# Varying a minibinder against the ankyrin-2 ZU5 domain

The target is the ZU5 domain of human ankyrin-2.

Target sequence: KQDSNLIGPEGGVLSSTVVPQVQAVFPEGALTKRIRVGLQAQPMHSELVKKILGNKATFSPIVTLEPRRRKFHKPITMTIPVPKASSDVMLNGFGGDAPTLRLLCSITGGTTPAQWEDITGTTPLTFVNECVSFTTNVSARFWLIDC

Starting minibinder: MTIEEFGRALLAAGREAHALASAREIREFYRHFRRFLKREEWGPVRRFMEKVATGRLTEADAVALFRIADGSRSIRLFLVAFLQFVFRARARSQ

In silico complex, binder last:
Amino acid sequence: KQDSNLIGPEGGVLSSTVVPQVQAVFPEGALTKRIRVGLQAQPMHSELVKKILGNKATFSPIVTLEPRRRKFHKPITMTIPVPKASSDVMLNGFGGDAPTLRLLCSITGGTTPAQWEDITGTTPLTFVNECVSFTTNVSARFWLIDC
Amino acid sequence: MTIEEFGRALLAAGREAHALASAREIREFYRHFRRFLKREEWGPVRRFMEKVATGRLTEADAVALFRIADGSRSIRLFLVAFLQFVFRARARSQ
Repeated sequence: KQDSNLIGPEGGVLSSTVVPQVQAVFPEGALTKRIRVGLQAQPMHSELVKKILGNKATFSPIVTLEPRRRKFHKPITMTIPVPKASSDVMLNGFGGDAPTLRLLCSITGGTTPAQWEDITGTTPLTFVNECVSFTTNVSARFWLIDC
Repeated sequence: MTIEEFGRALLAAGREAHALASAREIREFYRHFRRFLKREEWGPVRRFMEKVATGRLTEADAVALFRIADGSRSIRLFLVAFLQFVFRARARSQ
């Protein structure tokens, strides 16, 4: 489930085999030592969200970069596929605001429950090839929600 | 689906949260995630979550919250977080 590679001061790219669009790009100097970096993309079972919110909420896989608690010397670039939204906004009876894309981040470690924070306003998102890219100075869990 | 059917689904999720997580965990979830909500939304959502925590959630409570979620992007974001909390609690119990 987790993809890993040794990445050193020269930088490198790590991609998910489960969700190939998910990538972490380490520029030269982001790390000062060669370490094993893990990347996991967990496609989320959306059954419960679809049942309750219909097409008013869609989401990306949850993307985890390991090891946690790691701060990088330079920002790295994360790439995550844009969640697909239904074209029928009236399907679930909602007539409110159109969904908007949010980036959630959780820096809590290991097996602890995520403490999601909405960082959309402080982290610029770049759209390329049906994906979103953004930078981060720390390893964390990331999740895009279009609601 | 009708609003009542959506409300019953939310009720079931709330009951599942009560069964699978402690009241402390549920209150901590609310305390953290109320930051997603507008100030005027804090009261209604807190009342909903307290009923989840204490096992007192009714269908009318769930329908009422679902109805205001219809006009509120912030409540919808909160509910996505809550439903993922429930999903993780379910996965932990398996």

All structures and binding outcomes here are computed predictions, with no measured affinities behind them.

1. What does L10W/F33V do to the starting design, our first incumbent? Result: predicted binding is probably weaker, and the incumbent stays. In binder helix 1, L10 rests against target I52; tryptophan keeps that contact, hydrogen-bonds to the I52 backbone and reaches target L53. In helix 2, F33 lies against target W116, while the smaller valine finds no lasting partner. The binder also shifts position. Shortening residue 33 may outweigh the gains at 10, but the paired replacements cannot be judged separately.

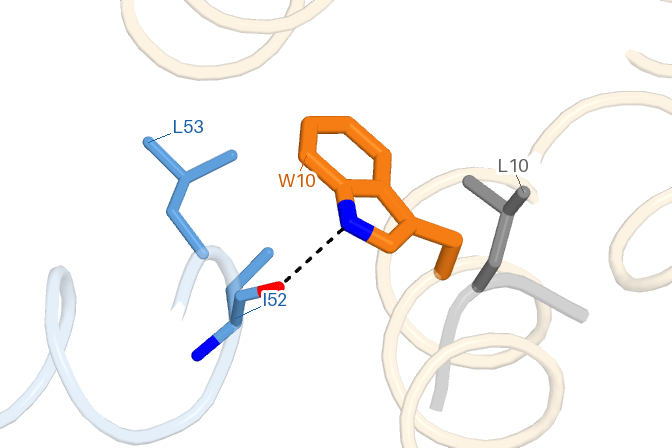
L10W beside target I52 and L53, with the old side chain in gray, the new one in orange and target residues in blue. Only one of the repeated predictions is pictured each time, with dashes for its possible hydrogen bonds; only those that persist from model to model count as bonds in the text.

2. How does A9W fare in helix 1? Result: predicted binding is reduced, so alanine is retained. Binder A9 sits against K51 and I52 on a target helix. The mutant cannot be placed reliably on the target, leaving its contacts unknown. A plausible reading is that a space suited to a methyl group cannot take tryptophan's bulky ring system.

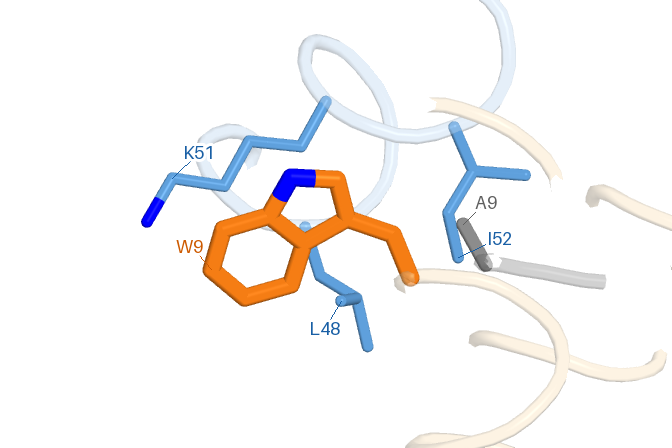
A9W with target L48, K51 and I52.

3. What happens with R76T in helix 5? Result: predicted binding is weaker, and the replacement is dropped. Binder R76 touches target K56 even though both are positively charged. Threonine removes that apparent repulsion, yet no trustworthy bound arrangement emerges. Arginine's reach or its polar tip may be worth more here than the charge mismatch costs.

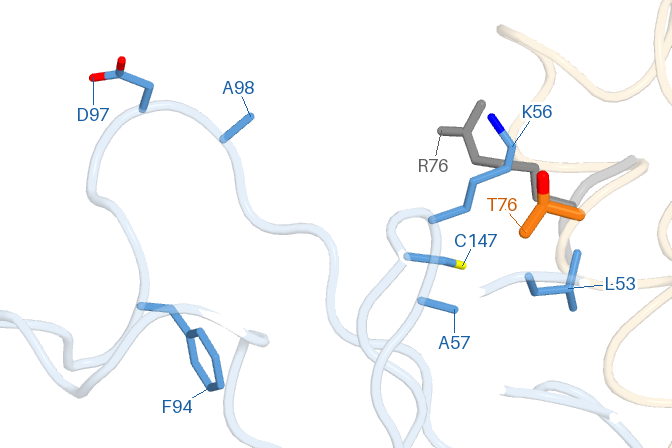
R76T among target residues including L53, K56, D97 and C147.

4. What is the effect of H32W/R76L? Result: predicted binding is much weaker, and neither replacement is kept. In the incumbent, H32 on helix 2 leans on target Q115 and hydrogen-bonds to it and to the backbone of target W116, while binder R76 meets target K56. The mutant's placement is too uncertain to read. Both sites trade polar groups for more hydrophobic ones, and either or both could contribute to the loss.

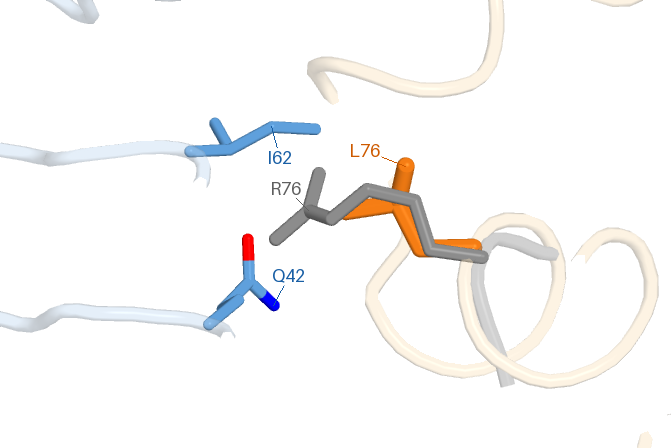
R76L with target Q42 and I62, the old binder overlaid on the new pose.

5. How does R76I compare with the incumbent? Result: this mutant has reduced predicted binding, so R76 stays. Isoleucine still touches target K56, without the like charge. Elsewhere, binder F6 and A9 lose target K51 and binder L79 loses target L53, although M1, F33 and F36 of the binder gain contacts. Alongside the threonine and leucine mutants, this suggests that shorter, uncharged side chains miss something arginine supplies.

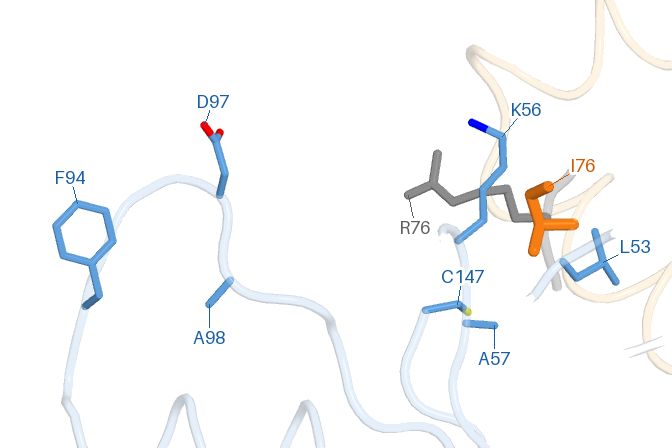
R76I with nearby target residues, including K56, A57, D97 and C147.

6. What comes of F6R/R88E? Result: predicted binding is slightly improved, and this mutant becomes the incumbent. Binder F6 lay against target K51 and I52, whereas arginine only grazes that stretch. On helix 5, binder R88 stood near the equally positive target R141; glutamate forms a salt bridge with it and hydrogen-bonds to the backbone of target A114. Relieving that repulsion is a likely source of the gain, though neither replacement is tested alone.

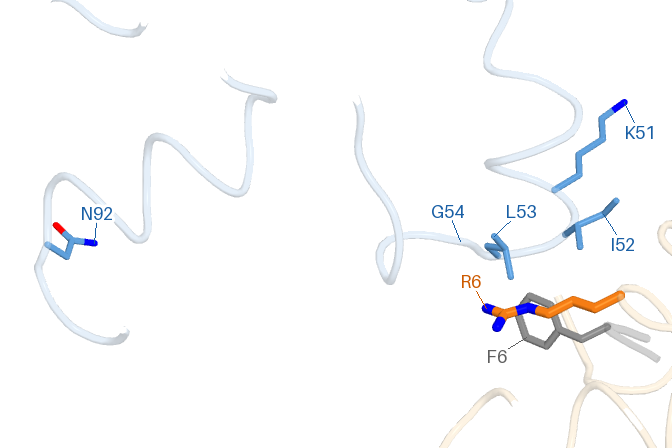
F6R beside target K51, I52, L53, G54 and N92.

7. Where does H32D/E40G leave the design? Result: predicted binding is about the same, and the incumbent holds. Aspartate at binder position 32 keeps contact with target Q115 but gives up histidine's hydrogen bond to the target W116 backbone. Position 40, in helix 3, has no persistent target contact as glutamate or glycine. The lost bond appears dispensable, or is perhaps offset by new hydrogen bonds from binder R73 to the target.

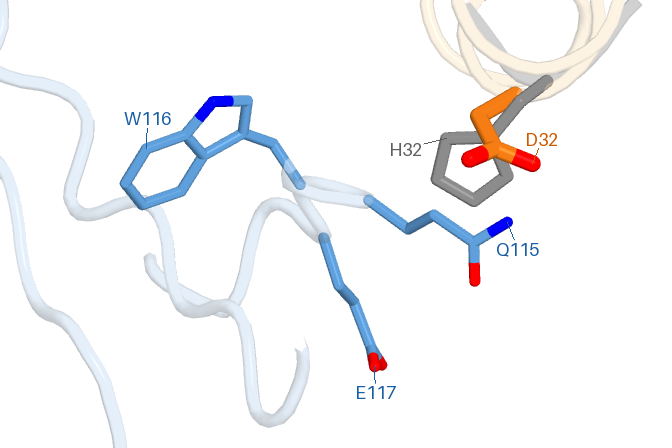
H32D with target Q115, W116 and E117.

8. What does R35N do in helix 2? Result: there is little change in predicted binding, and the mutant is set aside. Binder R35 forms a salt bridge with target E117, while the shorter, neutral asparagine makes no regular contact. That bridge seems to contribute little on balance, as often happens when charged groups can interact with water instead.

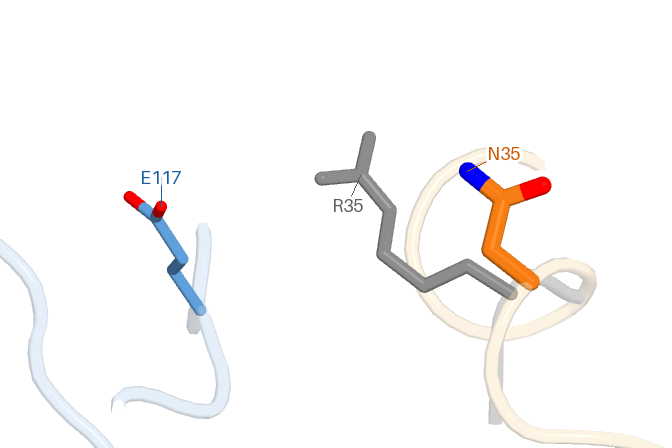
R35N and target E117.

9. How does the design respond to H32R? Result: predicted binding is essentially unchanged, so histidine remains. Like aspartate, arginine touches target Q115 without bonding to the target W116 backbone. Since mutants carrying either charge perform similarly, binder position 32 probably has no strong electrostatic preference in this design.

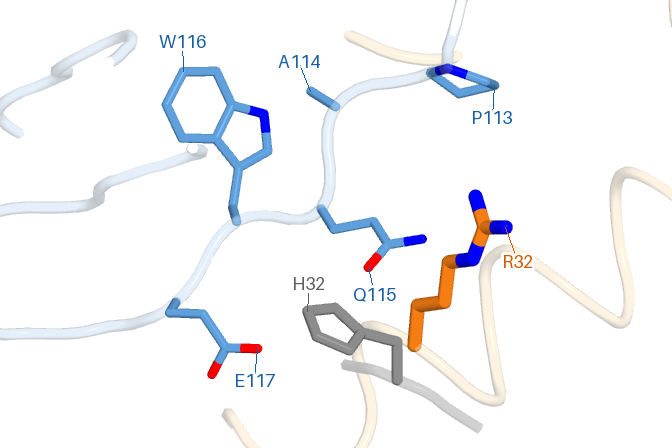
H32R alongside the target loop from P113 to E117.

10. What follows from V80E in helix 5? Result: predicted binding stays roughly level, and valine is retained. Binder V80 nestles against target strand residues W143 and I145. Glutamate instead meets target V49, L53, T58 and F59, hydrogen-bonding to both the side chain and backbone of T58, and the binder shifts. Finding polar partners may be how a charged group is accommodated in such hydrophobic surroundings.

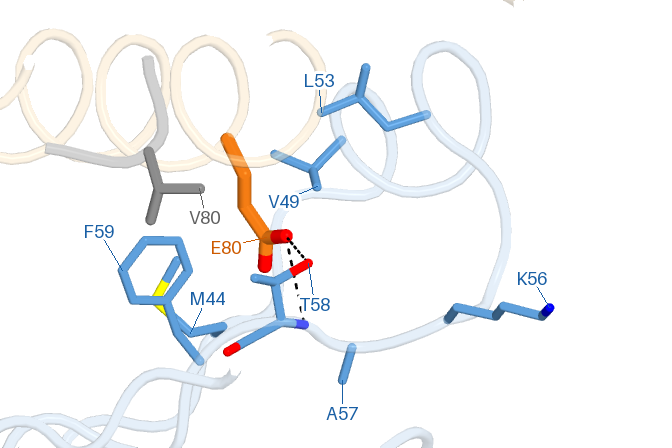
V80E among target residues including V49, L53, T58 and F59.

11. How does F33H fare in helix 2? Result: predicted binding is much stronger, making this mutant the incumbent. Binder F33 rests against target Q115 and W116. Histidine preserves both contacts and adds a hydrogen bond to the W116 backbone. As the sole replacement, it earns the credit. The likely reason is that it keeps a flat ring against this loop while offering a nitrogen to a backbone polar group, a combination neither phenylalanine nor valine provides.

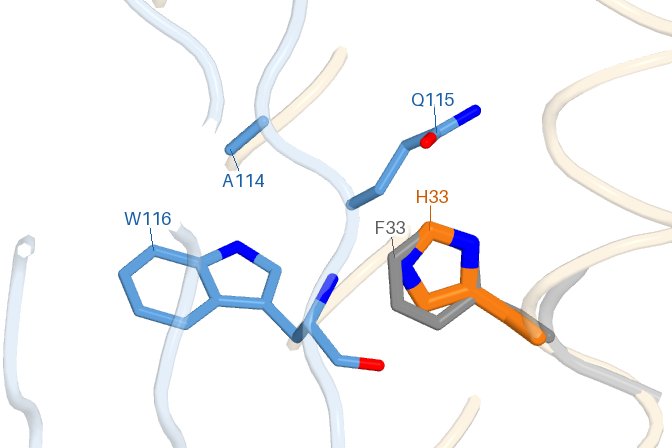
F33H beside target A114, Q115 and W116.

12. What happens with R92W, near the end of helix 5? Result: predicted binding is about unchanged, and the incumbent stands. Binder R92 only brushes target T111 and P113. Tryptophan lies along target T111, T112 and P113 and hydrogen-bonds to the backbone of target G110. The added contact brings no clear benefit, and the contacts alone do not explain why.

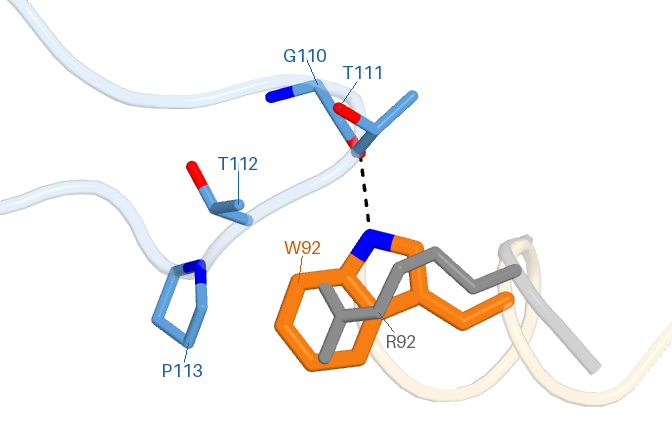
R92W along the target loop from G110 to P113.

13. What is the effect of R6Y in helix 1? Result: the mutant is comparable in predicted binding and is not adopted. In the incumbent, R6 hydrogen-bonds to the backbone of target I52. Tyrosine leans on I52 and bonds to target N55 instead, while binder A9 and L10 lose contact with target K51 and I52, respectively. The gains and losses may simply cancel.

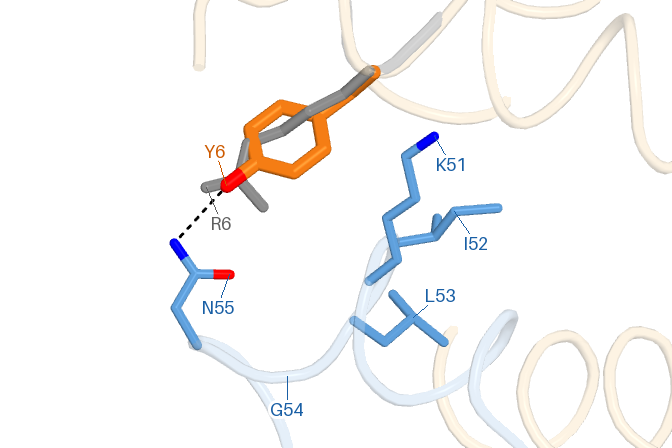
R6Y with target residues K51 through N55.

14. How does R35K/A81L compare? Result: predicted binding is improved, and both replacements pass into a new incumbent. Binder R35 hardly reaches target E117 at this stage, whereas lysine forms a salt bridge with it. On helix 5, A81 only skims target W116, but leucine fits against target L104, W116 and W143. Filling that hydrophobic space is the more persuasive explanation, given how little R35N mattered, although no mutant isolates leucine's contribution.

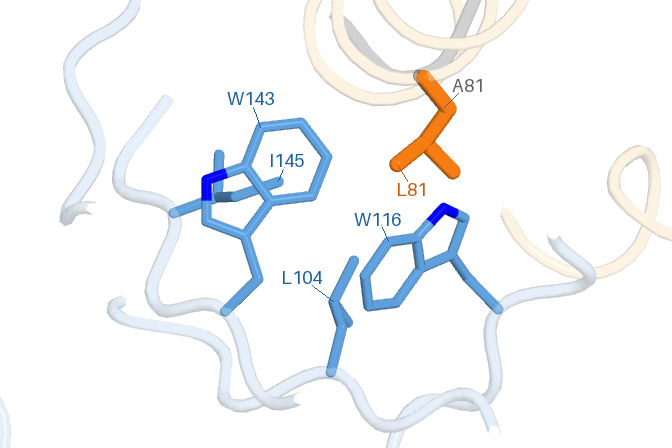
A81L with target L104, W116, W143 and I145.

15. What comes of F85L/E88Q in helix 5? Result: predicted binding hardly moves, so the incumbent is kept. Binder F85 sits against target P113, which leucine scarcely reaches. Glutamine at 88 exchanges the salt bridge to target R141 for contact with P113 and hydrogen bonds to the backbones of target T112 and A114. These may compensate for the losses. Avoiding a positive charge at binder position 88 could matter more than supplying a negative one.

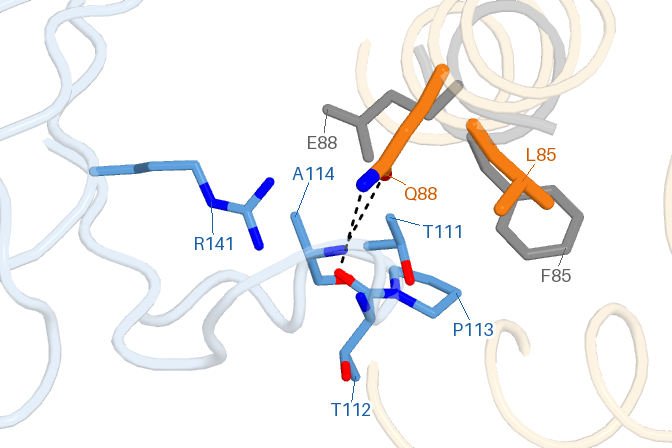
E88Q and F85L near target T111, T112, P113, A114 and R141.

16. What does L83I/F87Q do on the same helix? Result: predicted binding remains similar, and neither replacement is carried forward. Isoleucine at 83 retains leucine's contacts with target L48, V49 and I52 and adds target M44. Glutamine at 87 still touches M44, as phenylalanine did, and hydrogen-bonds to the target H45 backbone. The hydrophobic patch stays covered, which probably explains the tolerance.

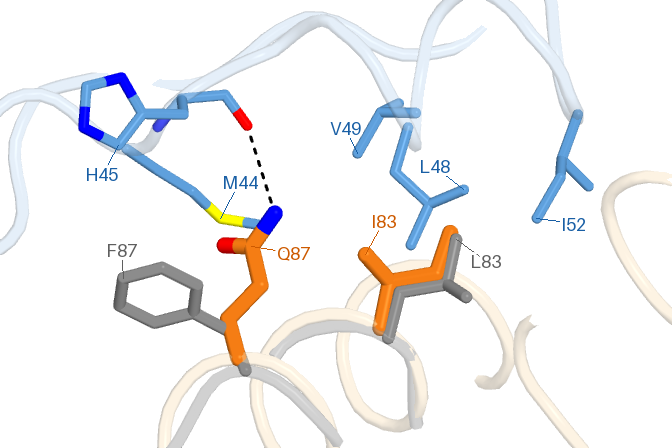
L83I and F87Q with target M44, H45, L48, V49 and I52.

17. How does the design respond to F87L? Result: predicted binding is effectively unchanged, and phenylalanine stays. Binder F87 contacts target M44, while leucine settles against target S46 and L48. Together with the glutamine mutant, this suggests that position 87 has several workable ways to meet the surface and does not need an aromatic ring.

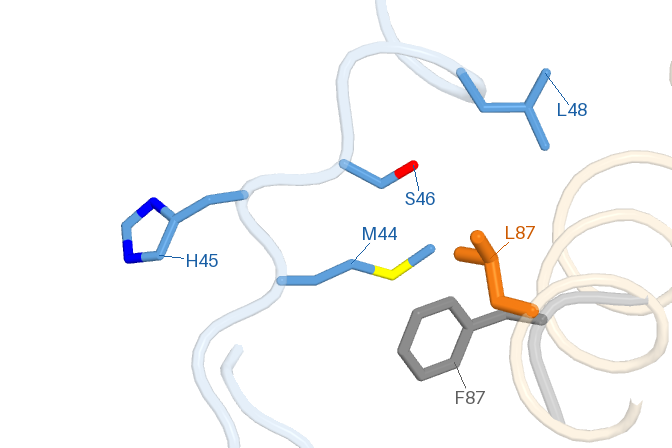
F87L beside target M44, H45, S46 and L48.

18. What follows from P44A/V52I in binder helix 3? Result: no clear difference appears in predicted binding, and the incumbent remains. Neither binder position maintains contact with the target, before or after replacement. Binder R6, R76 and R92 pick up hydrogen bonds to the target backbone, without evident benefit. The outcome is consistent with modest changes outside the interface.

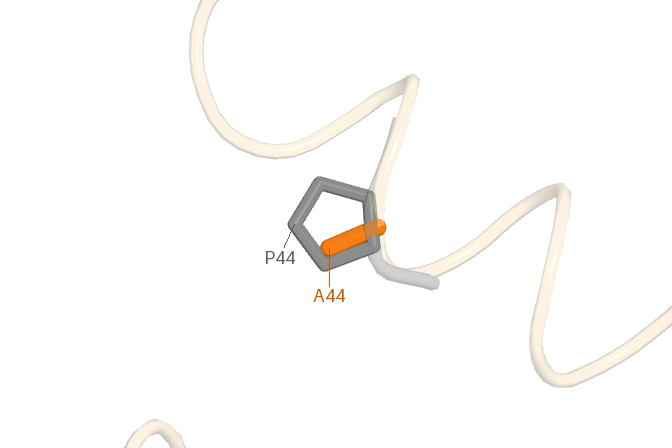
P44A in the binder, with no target residue near enough to draw.

19. Where does A19R/L81I leave the design? Result: predicted binding is about the same, so the mutant is passed over. Position 19 in binder helix 1 has no lasting target partner as alanine or arginine. At 81, isoleucine keeps target L104 but loses leucine's contacts with target W116 and W143. A sizeable aliphatic side chain may be sufficient there, even without leucine's exact fit.

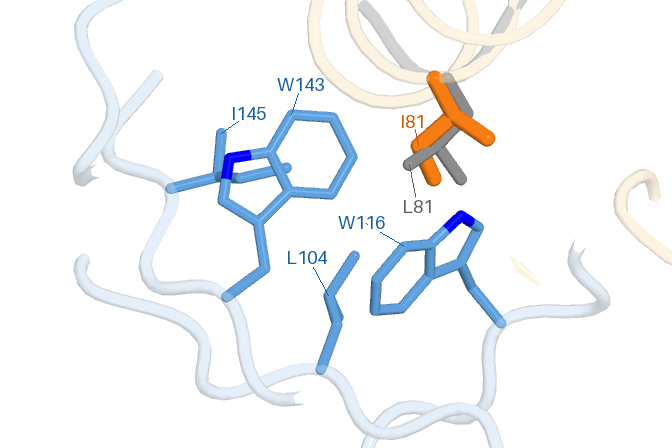
L81I with target L104, W116, W143 and I145.

The best design overall is mutant 14, which carries F6R/F33H/R35K/A81L/R88E relative to the start. Its predicted binding is much stronger than the starting design's, and its interface is modelled with confidence.

Final sequence: MTIEERGRALLAAGREAHALASAREIREFYRHHRKFLKREEWGPVRRFMEKVATGRLTEADAVALFRIADGSRSIRLFLVLFLQFVFEARARSQ

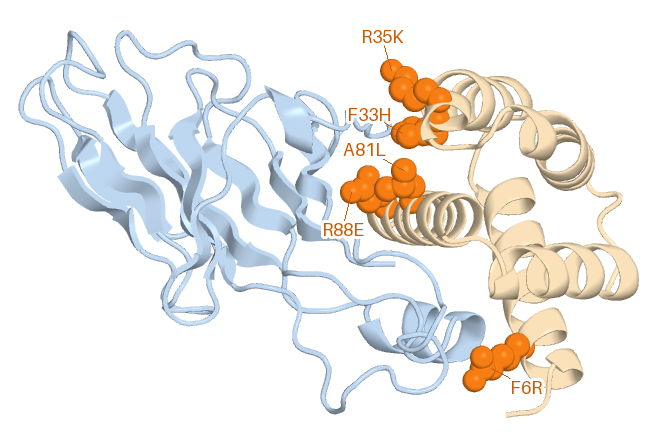
The whole final complex, with the target pale blue, the binder pale orange and side chains that differ from the start as orange spheres.

What does this target want from a binder? The predictions favor a largely hydrophobic face on helix 5. Binder L79 and L83 cover the target helix bearing L48, V49, I52 and L53, helped by binder A9, L10 and F66. Binder L77, V80 and L81 meet the target strands around L104, W143 and I145, with leucine or isoleucine both acceptable at 81.

Around that core, the predictions favor well-placed polar groups. The clearest preference is histidine at binder position 33, which combines ring contact with a hydrogen bond to the target W116 backbone. Glutamate or glutamine appears to suit binder position 88, near target R141. Binder K35 pairs with target E117, though a salt bridge there seems optional, and binder positions 6, 87 and 92 accept varied chemistry.

The predictions argue against tryptophan at binder position 9 and against exchanging R76 for a shorter, uncharged side chain, despite its proximity to target K56. Valine at 33, tryptophan at 32 and arginine at 88 also merit caution, although the evidence against each comes only from paired replacements.